# Editing a minibinder against a PhzF family protein

Our target is a phenazine biosynthesis PhzF family protein from Lactobacillales.

Target sequence: MNTLYEVSSFTVAGEGGNLAGVKLLKEDENLSTNEMQVIAKALNYSETAFVKPLNKGEFQLRYFTPLAEVPLCGHATIAAFSLMSQLNQLAMGNYIMHTKAGRLSISVLAEATIFMEQSLPIFYDEKPDRGLIAHSLGIETSDIPSDYPIEIVSTGLKDLIIPVKNTTILQNLKPNMNKIREISDQLDIIGYHVFALDDENQHLIHCRNFAPLVGIDEEYATGTSNGALACYLFKHDTLQGNVEYTFSQGRQSIQQKGKVLVELKATGAKIEQVFVGGQAVVKRALDNL

Starting binder: MLNPFKGMSREEKLKEGKKHAKKTYYSALKEGSQFLDAYAEFYVEFAIDSGFTPDEIEEIAESLKKRGPEFAAFMKEHLKKYR

The two are predicted to dock like this:
């Protein structure tokens, strides 16, 4: 049985997404912190998750970059639980993971889809200059629809939510990363989350994420940003509560694209819970490499 | 434990420590601001284990105070057990 895998999370039809290493540990297996760090450094993925079963329905997860341990990593969590589901080691249901960030709930759904709960939304009152934002993206102010505000929203991470009129404009953005970095610093946000509605499928939203301030010019799957976008769309009567929506993030190239799923649990106009998730593809076993 | 700062001067080590703290802060925000405390604890433990003194870690926390005052405050709180 292989125990070390390369897995891509938030994939689109088995392609794209975010790579992670996943090491499956036995219940009685004990790797030291240093041993885990050495493995993560050798693999050199952005993060490697180490997953150990504890009790029925409970797991210990630890996450390492090549440099250091981090207390949580969302895309590596999706990778780990989707992998275990695909290996027939998990049934559909709710699970508890114990991490250095705390005790967190995970939902395993059909087709190895994994959902994680996010924070409730915070909407901020700042209204940035629409012309300045359009210029930073290499588009005209008229390319931003007037009936949707540019708005700062957080479900854990502050993003500037920016509408554009259609998917063609979205795909043809010319982002100026230095200007975006400056504006992000001035607005005290992490970056831009730009979206367009799909022309025909009301449950599909297209988006691009630019976060040069944090050293990531464009990210192709951003769970917290799409959680915030879903809450934005709900506030503006475009997204229905208690319905799953698909957020297609990135460019037209499949290798620069990710798929994030979001469902808001709502009662009337009140958002009760925010769930973000996705699927993963096992790229290869690494045990003998 | 691996020491990624082995062989660096104090000035080089401090510069890299500040850079890593900034990355840790942004990684915490990417997962959610409710996790800032946990990430701050991990940074402080990592820095102690990597040979930074408490005073050096305090300086690193101060370098983030303007951009991430809550994170810097959590770092200083977690640093107390090493003084």
């Amino acid at each position: 049985m292989n125990t070390l895998y390369e897995v891509s999370s938030f994939t689109v039809a088995g392609e794209g997404g975010n790579l992670a290493g996943v090491k499956l540990l036995k219940e009685d297996e004990n790797l030291s912190t240093n041993e885990m760090q050495v493995i993560a450094k050798a693999l050199n993925y952005s993060e490697t998750a180490f997953v150990k079963p504890l009790n029925k329905g409970e797991f210990q997860l630890r996450y390492f970059t090549p440099l250091a341990e981090v207390p949580l990593c969302g895309h590596a969590t999706i990778a780990a639980f989707s992998l275990m589901s695909q290996l027939n080691q998990l049934a559909m249901g709710n699970y508890i993971m114990h991490t250095k960030a705390g005790r967190l709930s995970i939902s395993v759904l059909a087709e190895a889809t994994i959902f994680m709960e996010q924070s409730l939304p915070i909407f901020y009152d700042e209204k940035p200059d629409r012309g300045l934002i359009a210029h930073s993206l290499g588009i005209e102010t008229s390319d931003i629809p007037s009936d949707y505000p540019i708005e700062i929203v957080s479900t854990g991470l502050k993003d500037l939510i920016i509408p554009v009129k259609n998917t063609t404009i979205l795909q043809n953005l010319k982002p100026n990363m230095n200007k975006i970095r400056e504006i992000s610093d001035q607005l005290d946000i992490i970056g831009y989350h730009v979206f367009a509605l799909d022309d025909e499928n009301q449950h599909l939203i297209h988006c691009r994420n630019f976060a040069p301030l944090v050293g990531i010019d464009e990210e192709y799957a951003t769970g917290t940003s799409n959680g915030a976008l879903a809450c934005y769309l709900f506030k503006h009567d475009t997204l229905q509560g208690n319905v799953e929506y698909t957020f297609s993030q990135g460019r037209q190239s499949i290798q620069q694209k990710g798929k994030v799923l979001v469902e808001l649990k709502a009662t009337g106009a009140k958002i009760e819970q925010v769930f973000v998730g996705g699927q993963a593809v096992v790229k290869r076993a690494l045990d003998n490499l | 434990m691996l020491n990624p700062f082995k062989g660096m001067s104090r000035e080089e080590k401090l510069k890299e420590g500040k850079k890593h703290a900034k990355k840790t802060y942004y990684s915490a925000l990417k997962e959610g601001s409710q996790f800032l405390d946990a990430y701050a604890e991990f940074y402080v433990e990592f820095a102690i284990d990597s040979g930074f003194t408490p005073d050096e870690i305090e300086e690193i926390a101060e370098s983030l105070k303007k951009r991430g005052p809550e994170f810097a405050a959590f770092m200083k709180e977690h640093l107390k057990k090493y003084r």

Every structure and every effect on binding we discuss comes from computation, with nothing measured at the bench.

## E31Y

With the starting binder as our template, we begin on its first helix. There, E31 rests against the target's C73 and hydrogen-bonds to the backbone of G74. Putting tyrosine in its place is predicted to be very harmful. The mutant has no reliable docked position, so we have no new contacts to inspect. Perhaps the ring is too bulky, or cannot reproduce the glutamate's hydrogen bond.

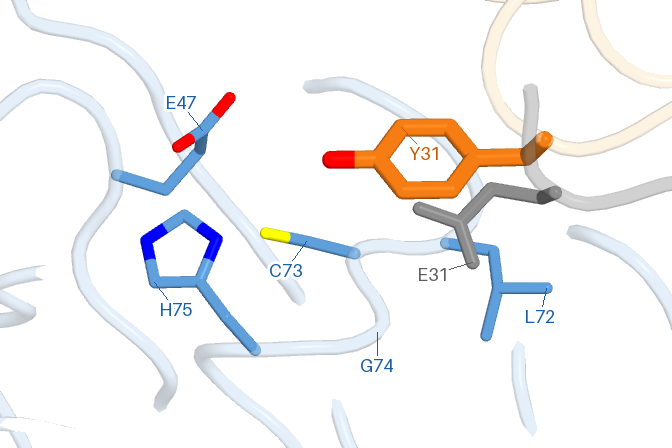
E31Y, with the old side chain in gray, the new one in orange, and target residues E47, L72, C73, G74 and H75 in blue. These views use one predicted model apiece and draw its polar contacts as dashes; the text goes by what most predictions agree on, which may be fewer bonds.

## E31I

Suppose that same glutamate, beside target C73 and G74, becomes isoleucine. This too is predicted to be severely harmful, and again the binder cannot be placed with confidence. Since a smaller side chain also fails, bulk alone is an unlikely explanation, and the lost polar contact looks more plausible.

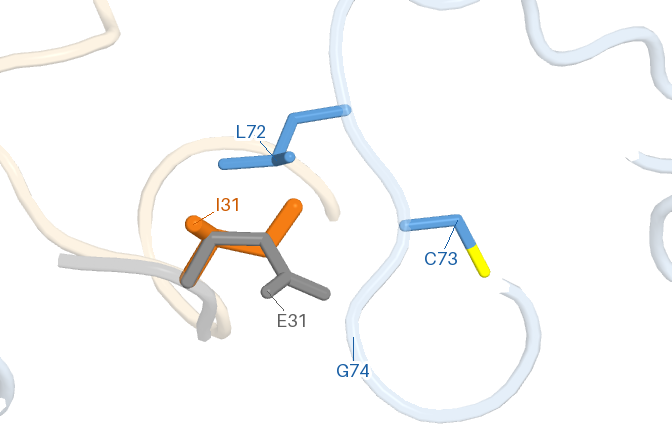
E31I beside target residues L72, C73 and G74.

## F35I

On the binder's second helix, F35 nestles against target L72, A101 and L104. An isoleucine here is predicted to be harmful. It still meets L72 and A101 but loses L104, which suggests that this hydrophobic patch needs a side chain with the reach and shape to cover it.

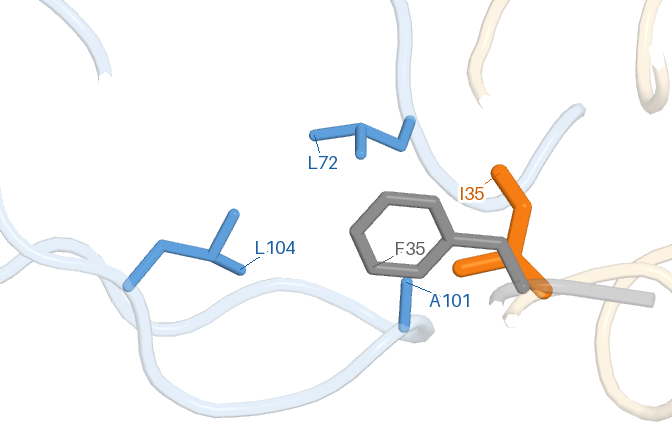
F35I among target residues L72, A101 and L104.

## F35M/R67N

Now methionine replaces F35 on that patch, while asparagine replaces R67, a third-helix residue that forms a salt bridge with target D188. Together, the edits are predicted to be strongly harmful.

M35 misses target L104, just as isoleucine does, and N67 only grazes target L213. Elsewhere, binder K30 lets go of target L157 and T224, and binder Q34 loses its hydrogen bond to target S119. Either edit, or both, could be responsible.

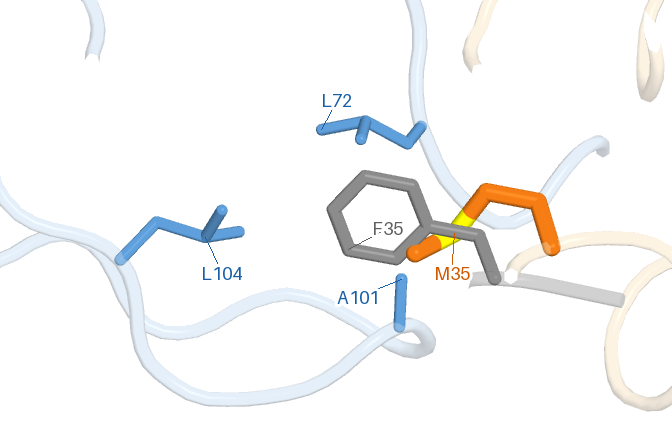
The F35M edit with target residues L72, A101 and L104.

## Y26E/R67E

This mutant puts glutamate at two positions. Y26, on the first helix, lies against target I190, L213 and V214, and R67 pairs with target D188. We find that the combination is predicted to be very harmful, leaving no trustworthy model of the complex. Chemistry offers a possible objection to each edit: one brings a charge to a hydrophobic surface, and the other sets an acid opposite an acid.

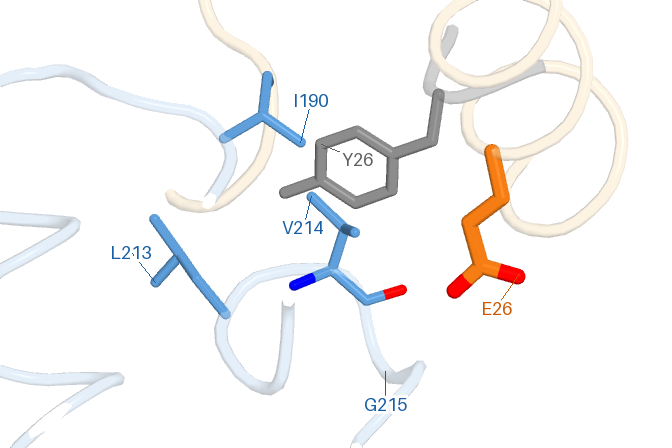
The Y26E edit near target residues I190, L213, V214 and G215.

## F46Y/R67G

Here tyrosine replaces F46, which touches target L67 and A68 from the second helix, and glycine replaces R67, the partner of target D188. The pair is predicted to be harmful.

Neither new residue keeps a lasting contact. Binder P4 and H20 also come away from target L67, and binder A38 from target P71. The added hydroxyl may fit poorly, or glycine may cost both a salt bridge and some helix stability; we cannot separate these effects.

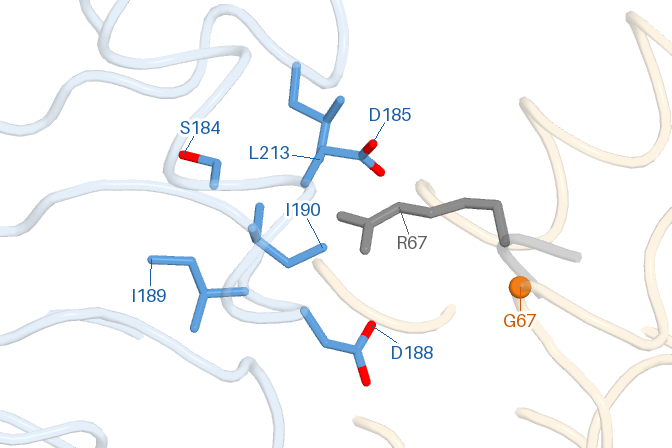
The R67G edit with target residues S184, D185, D188, I189, I190 and L213.

## G32L

In the loop between the binder's first two helices, G32 just brushes target G156. Changing it to leucine is predicted to be highly harmful, and the mutant's position on the target becomes uncertain. So faint an original contact hardly explains that. The turn may need glycine's backbone flexibility, or there may be no room for a side chain.

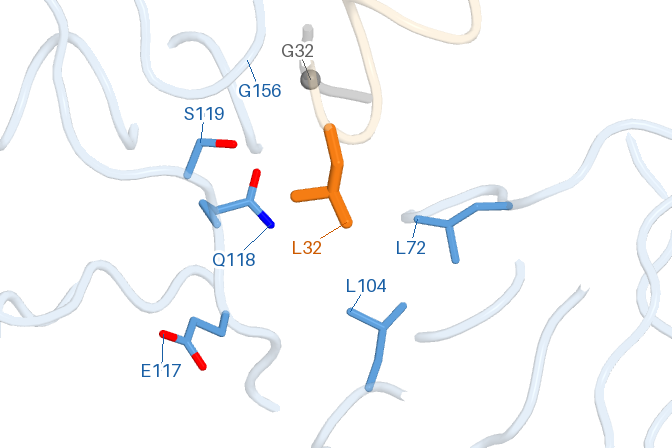
G32L with target residues L72, L104, E117, Q118, S119 and G156.

## Y25W

Back on the first helix, Y25 makes no consistent contact with the target. Tryptophan at this position is predicted to be helpful, and the mutant becomes our template.

W25 reaches target I190. Nearby, binder K22 gains a hydrogen bond to the backbone of target L213 and contact with V214, while binder Y26 picks up target I216. Binder S33 does lose its backbone hydrogen bond to target G156, but the larger ring seems to compensate by extending the hydrophobic interface.

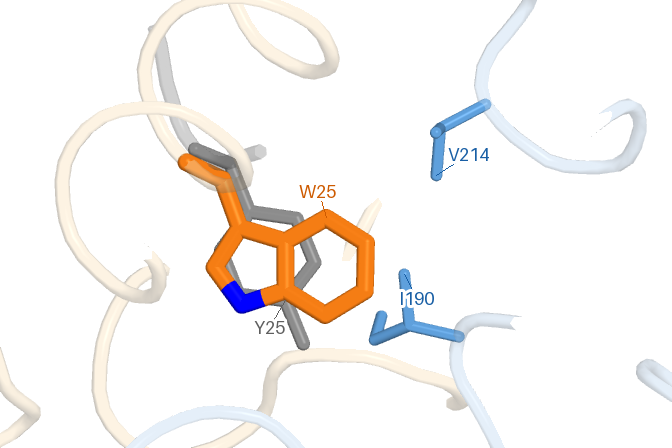
Y25W beside target residues I190 and V214.

## W25F/F42Y

Next, phenylalanine replaces W25, which sits on target I190, and tyrosine replaces F42, which meets target E69, P71 and K100 from the second helix. This combination is predicted to be very harmful.

F25 has no stable hold on the target, binder K22 gives up its new contacts, and binder Y26 leaves target I190, although the binder's S33 bond returns. Y42 touches target A68, E69 and P71 and hydrogen-bonds to the E69 backbone. The losses cluster around the smaller ring at 25, making it a suspect, but neither edit is tested alone.

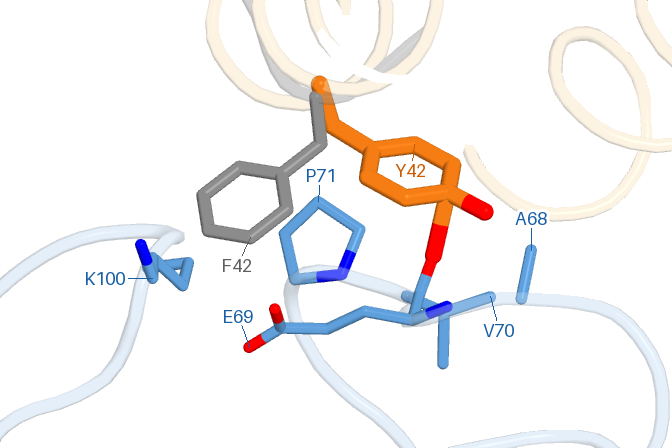
The F42Y edit with target residues A68, E69, V70, P71 and K100.

## R67K

In the current template, R67 forms salt bridges with target D185 and D188, hydrogen-bonds to the I189 backbone and leans on L213. Swapping it for lysine is predicted to be harmless, with little change either way, so arginine stays. K67 keeps the salt bridges and bonds to the backbone of target D185. Positive charge is probably what counts beside these acids.

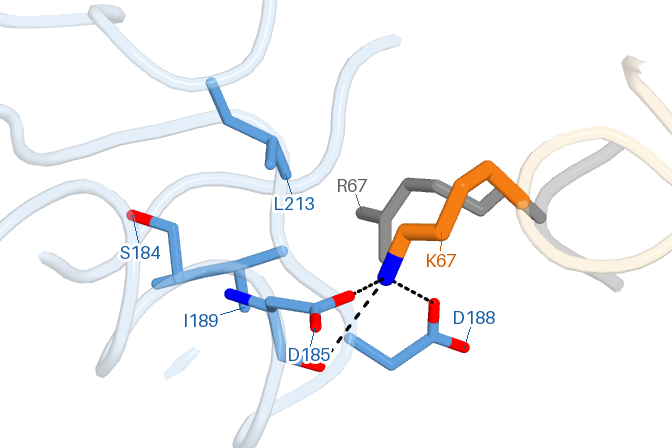
R67K with target residues S184, D185, D188, I189 and L213.

## N3E/Y39F

N3, in the binder's opening loop, has no regular partner on the target and becomes glutamate. Y39, on the second helix, lies along target V70, P71 and L72, hydrogen-bonding to the L72 backbone, and becomes phenylalanine. The result is predicted to be helpful, and both edits join the template.

E3 likewise finds no partner. F39 keeps the packing without the hydrogen bond, and binder K30 loses its bond to target T224. The hydroxyl appears dispensable, but these contacts explain neither the gain nor which edit supplies it.

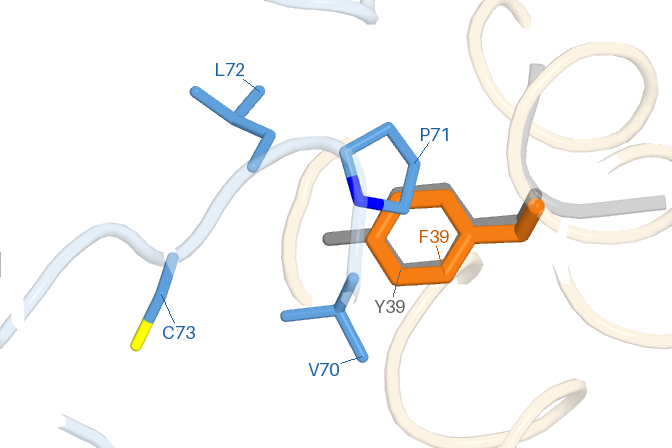
The Y39F edit with target residues V70, P71, L72 and C73.

## F39M

What if F39, spread across target V70, P71 and L72, becomes methionine? That edit is predicted to be severely harmful. M39 retains only P71. Binder L2, A38 and F46 lose target Q37, P71 and L67, respectively, though binder K30 regains its bond to target T224. A flat, rigid ring may seat the helix on this target loop in a way a flexible chain cannot.

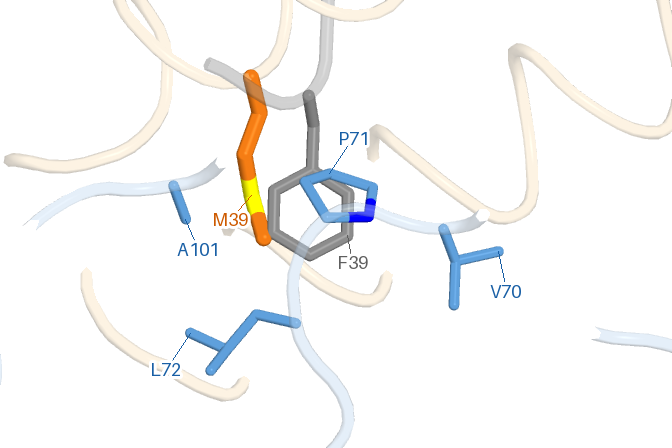
F39M with target residues V70, P71, L72 and A101.

## K22L

On the first helix, K22 hydrogen-bonds to the backbone of target L213 and touches V214. Leucine here is predicted to be harmless but about neutral, so the template keeps its lysine. L22 preserves the V214 contact and drops the hydrogen bond, which suggests that the bond adds little.

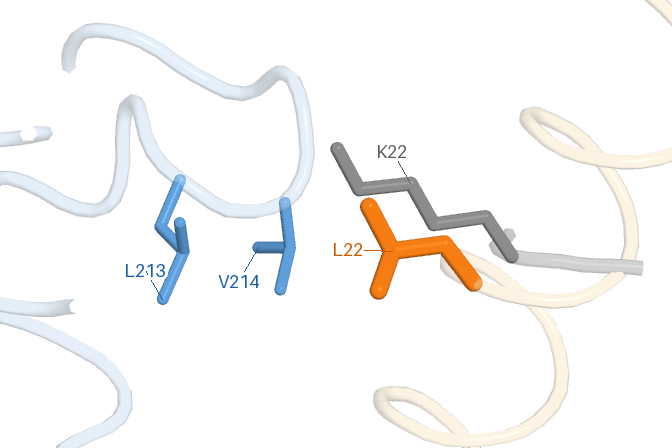
K22L beside target residues L213 and V214.

## A38Y

The small A38, on the second helix, sits against target P71 and A101. Enlarging it to tyrosine is predicted to make essentially no difference, and the edit is not carried forward. Y38 touches the same residues, so there seems to be room for a ring but little for it to gain.

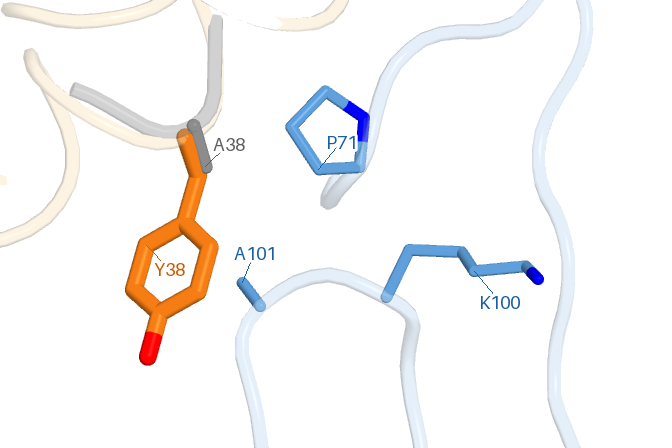
A38Y with target residues P71, K100 and A101.

## F42S

We return to F42, whose ring meets target E69, P71 and K100, and this time it becomes serine. The edit is predicted to be helpful, giving us a new template.

S42 stays against target P71 and hydrogen-bonds to the E69 backbone, while binder K30 recovers its backbone bond to target T224. A small hydrogen-bond donor may suit this partly polar spot. Recall that tyrosine also bonds to E69, yet fares badly alongside W25F; its bulk or its companion edit could account for the difference.

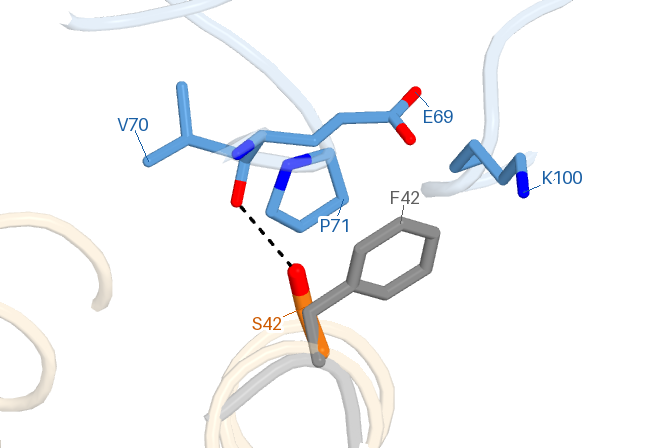
F42S with target residues E69, V70, P71 and K100.

## E31Q/F39I

Glutamine now replaces E31, which touches target L72 and C73 and bonds to the G74 backbone. Isoleucine replaces F39 over target V70, P71 and L72. These edits are predicted to be very harmful together, and the template stands.

Q31 keeps its packing but bonds to the backbone of target L72 instead of G74. I39 holds only target P71, which binder A38 no longer touches. Both changes echo earlier losses at these positions, so either may contribute.

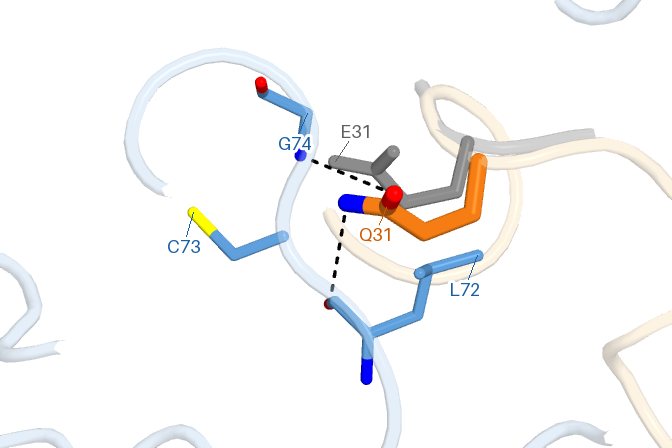
The E31Q edit with target residues L72, C73 and G74.

## N3E/Y25W/Y39F/F42S

Our best design carries these four edits, and it is predicted to bind far better than the starting binder, with a confidently modelled interface.

Final sequence: MLEPFKGMSREEKLKEGKKHAKKTWYSALKEGSQFLDAFAESYVEFAIDSGFTPDEIEEIAESLKKRGPEFAAFMKEHLKKYR

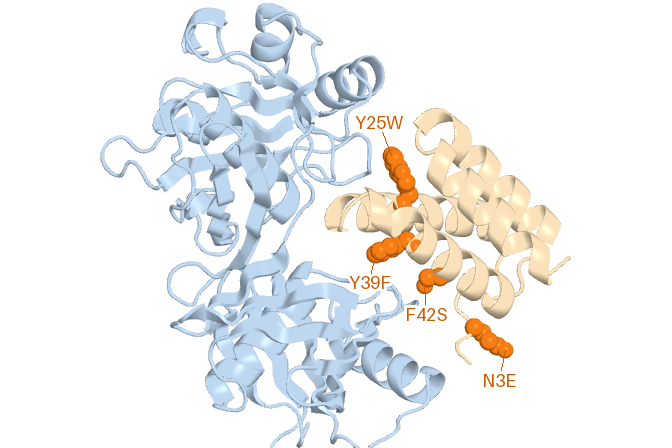
The whole final complex, with the target in pale blue, the binder in pale orange and the side chains that differ from the start as orange spheres.

So what does this target want? Along its loop from E69 to G74 and the neighboring A101 and L104, the predictions favor a binder with glutamate at 31, phenylalanines at 35 and 39, and a small hydrogen-bonding serine at 42. Over the target's hydrophobic I190 and V214, they favor tryptophan at 25 beside the existing tyrosine at 26. Opposite target D185 and D188, they favor a positive charge at 67, whether arginine or lysine.

Binder positions 22 and 38 tolerate the edits tried. The predictions argue against hydrophobic replacements for the binder's E31, a bulky residue in place of G32, and nonaromatic side chains at 35 or 39. Less certainly, because the evidence comes from paired edits, they also discourage shrinking the ring at 25, putting an acid at 26, adding a hydroxyl at 46 or removing the positive charge at 67.